Engineer: How does a nanobody grip a mostly helical surface where acidic side chains lie among greasy ones? Our target is a LysR family transcriptional regulator from Psychrobacter.

The target sequence: MLDELIKIDIKTLRSFMAIVECQGVTAAQSRLNVTTSVISGHLTHLEDRLGMTLCHRGRAGFKLTEDGAAVYEACLSFTEAVASFQHQLHYIRQLDSVRGGHIRLCLIDQMPTLFL

The starting nanobody: QVQLQESGGGLVQPGGSLRLSCAASGLTSIIRIMGWFRQAPGKEREFVAMIKTSDGSTDYADSVKGRFTISRDNGKNTVYLQMDSLKPEDTAVYYCAASKFSSALLFRLGQINSWGQGTQVTVSS

The predicted pose of the binder on its target:
């Protein structure tokens, strides 16, 4: 399970979610503070990894495919699971602090921030 | 499959009110969001209002906030759109929509799994 999670390129997921939420690669540029070529590269990489076309771009603008909608919904579920996990680890740290323990939770410090 | 049937459209004077209904049937257990879109002649179909089946939370297009109210029955298979203070620019065919996705953003973007046939609303003096 965790070995499969380590294979997820979170940067490509973050870029895809921004593209959907901002409705385009150009619009996502300001939110992500990276170039449009980086964002497009992330989208291409994610599509190649999944074997799916997630969105179309053209003169009519940005449009999400049905596969793209399903992947975006999965991304939202993933972020909610990570937030729940982070809250559980935060609660454990509070219990250790109350009991006078000094156990540090290294996983929190190493866990990437998924939506910053 | 989910089938949607709208009712309640009609002709009304400016400032008047109408209440639209949409009954869902078939495999309704997959529905996460129901709501309304509208399409005026020569324009693209646009989002109007939505309600989530999970917690009843709602969202509205800016153009209808404070005038339109979406609600659903206790059985959660029928939604209503109360339209008050109607304006000529509200004239359109109104479509009921249902989505299997729980994201309000996806619904607003028109990621819709089932559409109704539409009901005409005309606001004119």

Analyst: It has to cover nonpolar surface without stranding charges. All structures and binding effects here are computed, not measured, and may be mistaken. Numbering is sequential along each chain, not by an antibody scheme. The binder starts out using CDR3 to reach target helix residues E21, A69, A70, Y72 and E73, and loop residues Q23 and L64.

Engineer: The first trial makes F101L, S103T and L106M in CDR3. What happens?

Analyst: The modelled interface deteriorates sharply. Binder F101 lay against target A69, A70 and E73, the S103 backbone hydrogen-bonded to E73, and L106 covered A69 and Y72. The variant has no reliable placement, so blame cannot be assigned.

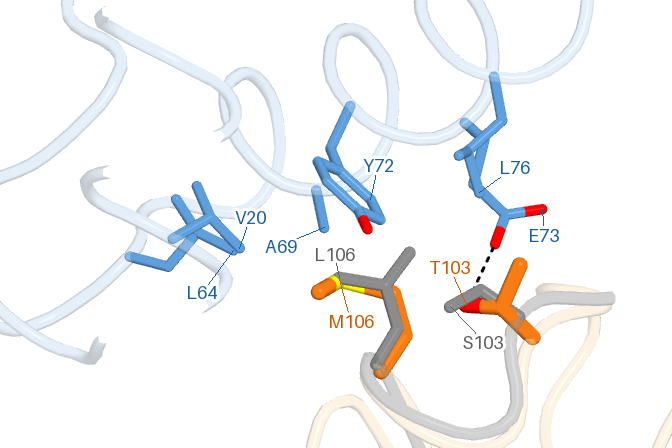
L106M and S103T near target A69, Y72 and E73, with old side chains gray, new ones orange and target residues blue. Here and below, any dashes link polar atoms that lie close in one sampled model; some don't hold up in repeat predictions, and the text doesn't count them.

Engineer: What about S102K with S103A?

Analyst: The modelled interaction gets stronger, and this becomes the parent. Both positions keep their backbone hydrogen bonds to target E73, although the serine's additional bond from 102 goes. Lysine may suit the acidic surroundings, but neither substitution is isolated.

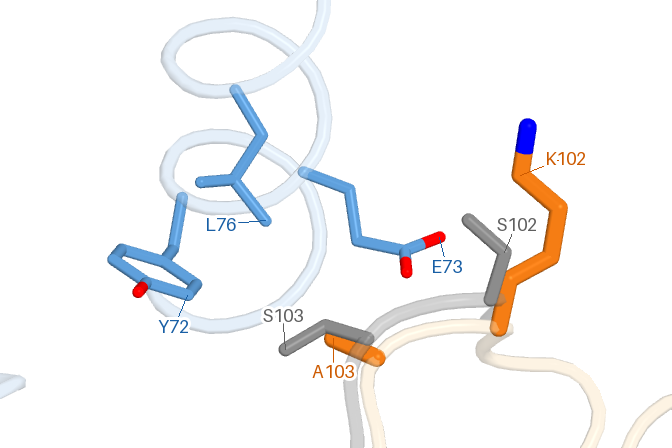
S102K and S103A beside target Y72, E73 and L76.

Engineer: And L105V, L109P and Q111E, further along CDR3?

Analyst: They are predicted to impair binding. Valine still meets target E21 and Y72, but proline gives up Q23, and glutamate loses glutamine's hydrogen bond to the L64 backbone, plausibly because it cannot donate one. Binder F101 also leaves A70 and E73, and new contacts elsewhere apparently fail to compensate.

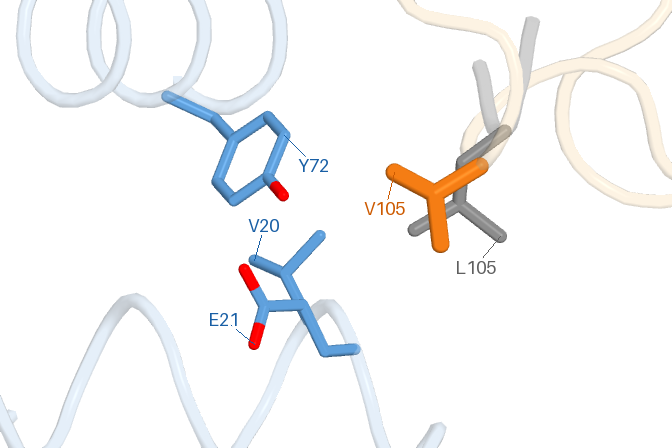
L105V with target V20, E21 and Y72.

Engineer: How do F101Y, L109M and Q111F fare?

Analyst: The modelled interface improves, giving a new parent. Y101 keeps the old ring's partners, and M109 shifts from target Q23 to L64. F111 trades a hydrogen bond for packing across L64, T65, E66 and A69. That broader coverage may outweigh the loss of a salt bridge between binder K100 and target E66, though the three share the credit.

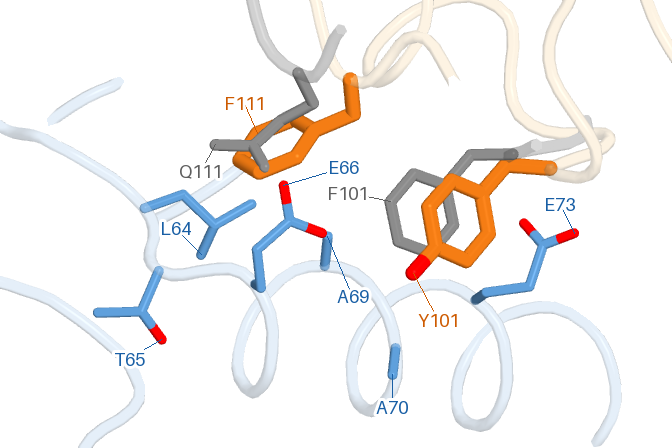
Q111F and F101Y against target L64, T65, E66, A69, A70 and E73.

Engineer: Suppose we make Y101L, L105V and F111L.

Analyst: That scores far below the parent. Of their target partners, position 101 keeps only E73, 111 only L64, and 105 only Y72, losing V20 and E21. The smaller side chains seem unable to span these patches.

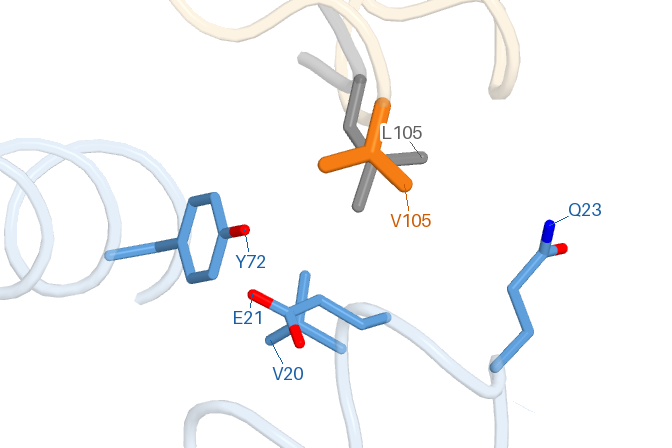
L105V near target V20, E21, Q23 and Y72.

Engineer: What do K102S and F111I do?

Analyst: The modelled interaction gets weaker. In this parent, binder K102 also hydrogen-bonds to target S77 and forms a salt bridge with E80, whereas serine bonds only to E73. Isoleucine merely grazes L64 and A69, perhaps a poor replacement for a flat ring.

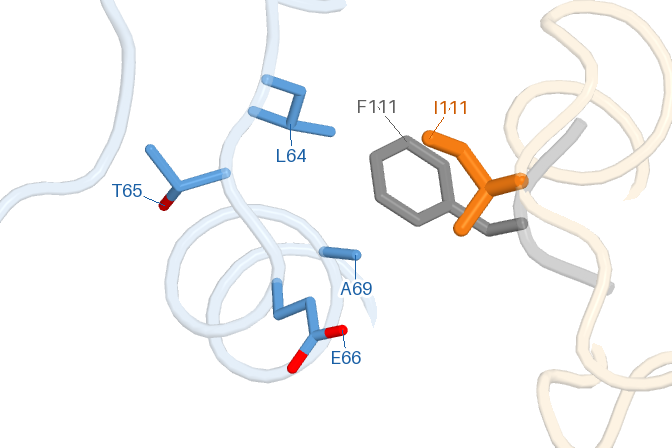
F111I beside target L64, T65, E66 and A69.

Engineer: And K102S with F111N?

Analyst: The pair is predicted to destabilize the complex severely, and no dependable pose emerges. Only position 111 differs from the previous trial, suggesting that a small polar amide suits the target patch around L64 and A69 even less than isoleucine does.

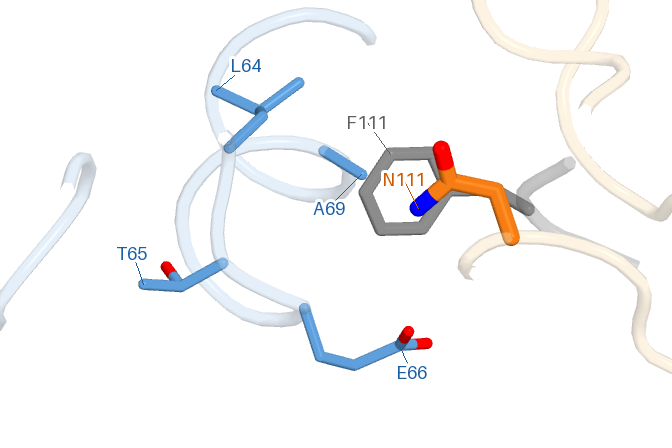
F111N with target L64, T65, E66 and A69.

Engineer: What comes of L105W with F111I?

Analyst: It scores far below the parent, with the docking left uncertain. Tryptophan may be too bulky for leucine's place among target V20, E21 and Y72, but the ring at 111 is removed too.

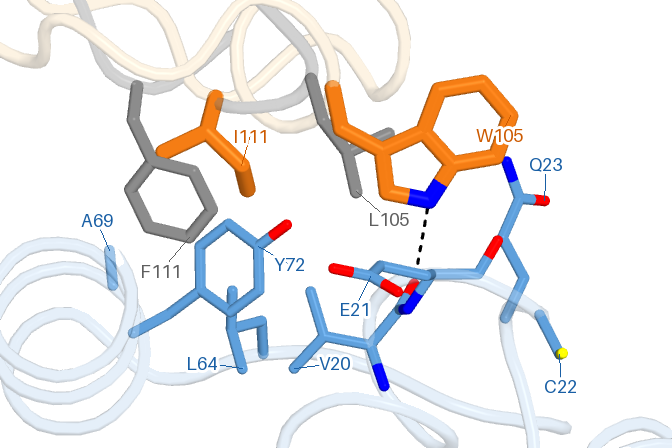
L105W and F111I near target V20, E21, L64, A69 and Y72.

Engineer: How about A103F and L105Q?

Analyst: The modelled interface deteriorates badly. F103 gains packing on target E73, L76, S77 and E80 but loses the backbone hydrogen bond. Q105 leaves V20 and E21 for L76, keeping Y72. Binder Y101 loses A70 and M109 leaves L64, so the loop seems to be displaced.

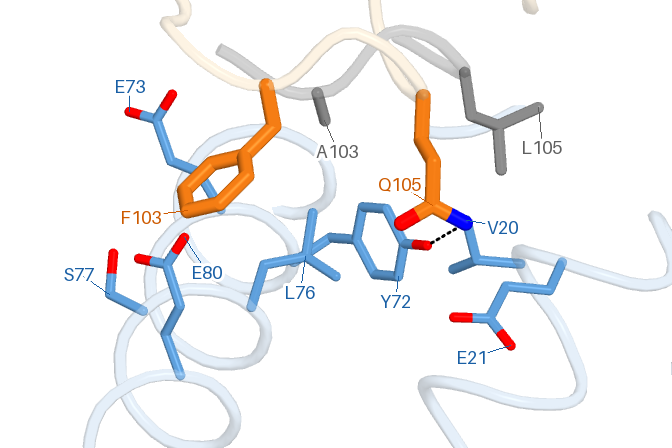
A103F and L105Q among target V20, E21, Y72, E73, L76, S77 and E80.

Engineer: Does Y101I with K102N change things?

Analyst: It is predicted to impair binding greatly. Isoleucine retains tyrosine's partners, but asparagine keeps only the backbone bond to target E73. Binder A103 loses its own bond to E73, L105 loses Y72, and M109 moves from L64 to Q23. The disturbance appears to spread along the loop.

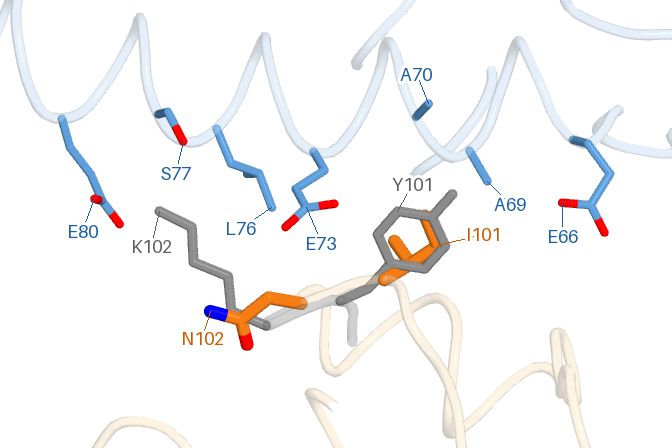
Y101I and K102N near target A69, A70, E73, S77 and E80.

Engineer: What about Y101Q and A103S?

Analyst: The modelled interaction gets much weaker. Serine preserves the backbone bond to target E73, but glutamine touches only E73, abandoning A69 and A70. Those methyl groups probably prefer a ring face to an amide.

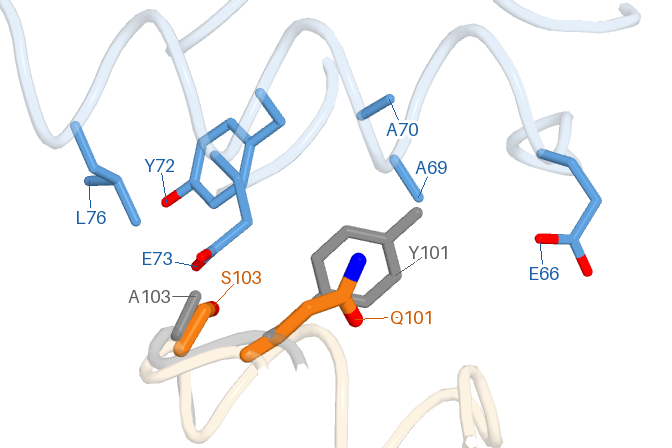
Y101Q and A103S beside target A69, A70, Y72 and E73.

Engineer: And A103V, L105E and F111Y together?

Analyst: They are predicted to destabilize the complex greatly. Without a trustworthy pose the cause is unclear, though glutamate at 105 would bring negative charge close to target E21.

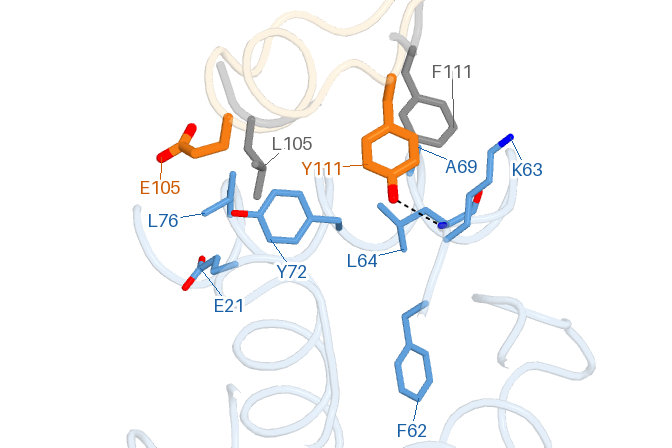
F111Y and L105E near target E21, L64, A69 and Y72.

Engineer: How does A103S with F111Y compare?

Analyst: It scores below the parent. S103 only brushes target Y72, E73 and L76, without the backbone bond. Y111 hydrogen-bonds to the L64 backbone and rests on L64, but loses T65, E66 and A69, while binder M109 slips off L64. The added bond may not repay the lost packing.

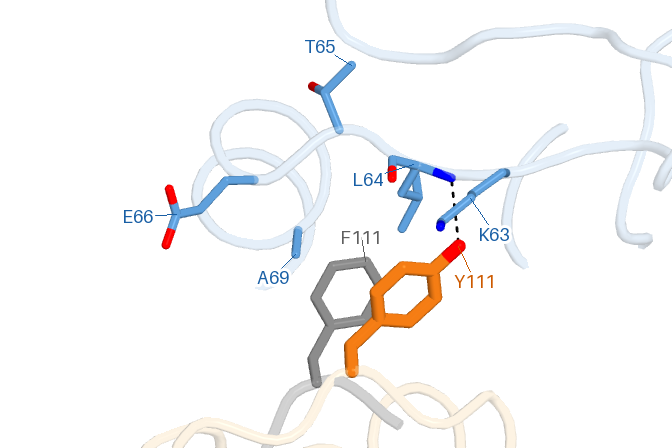
F111Y beside target L64, T65, E66 and A69.

Engineer: What follows from K102H, A103V and L106Y?

Analyst: The modelled interface deteriorates steeply, leaving no credible arrangement. Larger side chains at 103 and 106 might crowd the target helix around A69, Y72 and E73, but that is conjecture.

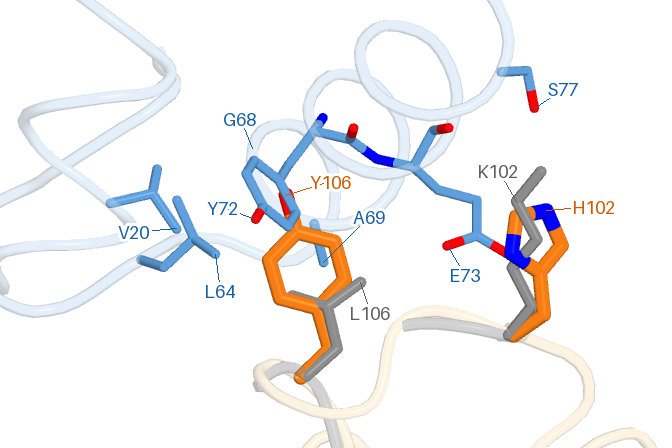
L106Y and K102H laid onto the parent's pose, near target A69, Y72, E73 and S77.

Engineer: What about I30R in CDR1 with N113I in CDR3?

Analyst: They are predicted to improve binding, and both carry forward. Neither position touches the target consistently before or after, so contacts do not explain the gain. Effects on loop shape or overall charge are possible.

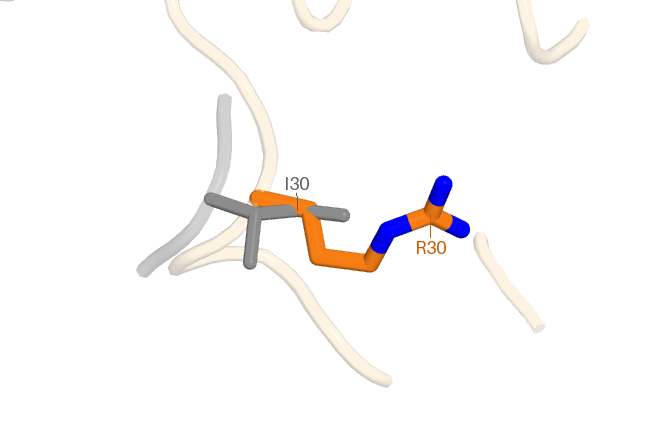
I30R, with no target residue close enough to draw.

Engineer: And T28I in CDR1 with K102S?

Analyst: Predicted binding is about unchanged, so the parent stays. Position 28 makes no lasting target contact either way. In this parent K102 shows only its backbone bond to target E73, which serine keeps while adding another. Lysine's reach to E80 therefore looks dispensable here.

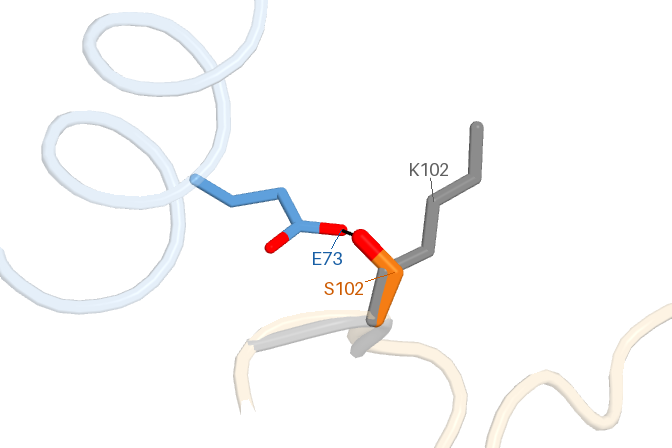
K102S beside target E73.

Engineer: Which design is best overall?

Analyst: The one carrying I30R, F101Y, S102K, S103A, L109M, Q111F and N113I. It scores far above the start, with moderate confidence in its predicted interface.

Its sequence: QVQLQESGGGLVQPGGSLRLSCAASGLTSRIRIMGWFRQAPGKEREFVAMIKTSDGSTDYADSVKGRFTISRDNGKNTVYLQMDSLKPEDTAVYYCAASKYKAALLFRMGFIISWGQGTQVTVSS

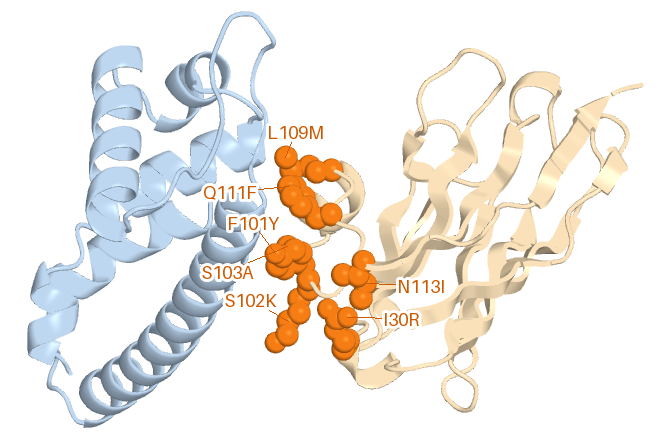
The final complex, target pale blue and binder pale orange, with side chains that differ from the start as orange spheres.

Engineer: So what does this target want from a binder?

Analyst: The predictions favor a CDR3 that combines nonpolar packing with backbone hydrogen bonds from 102 and 103 to target E73. Lysine or serine can serve at 102, and alanine is preferred at 103. They favor an aromatic ring at 101 over target A69, A70 and E73, and phenylalanine at 111 across L64, T65, E66 and A69. Leucine fits at 105 against V20, E21 and Y72, and at 106 against A69 and Y72, with methionine at 109 on L64.

They disfavor replacing either ring with aliphatic or small polar residues, enlarging 103, or putting polar, acidic or very bulky groups at 105. Because substitutions always came in groups, these preferences remain inferences.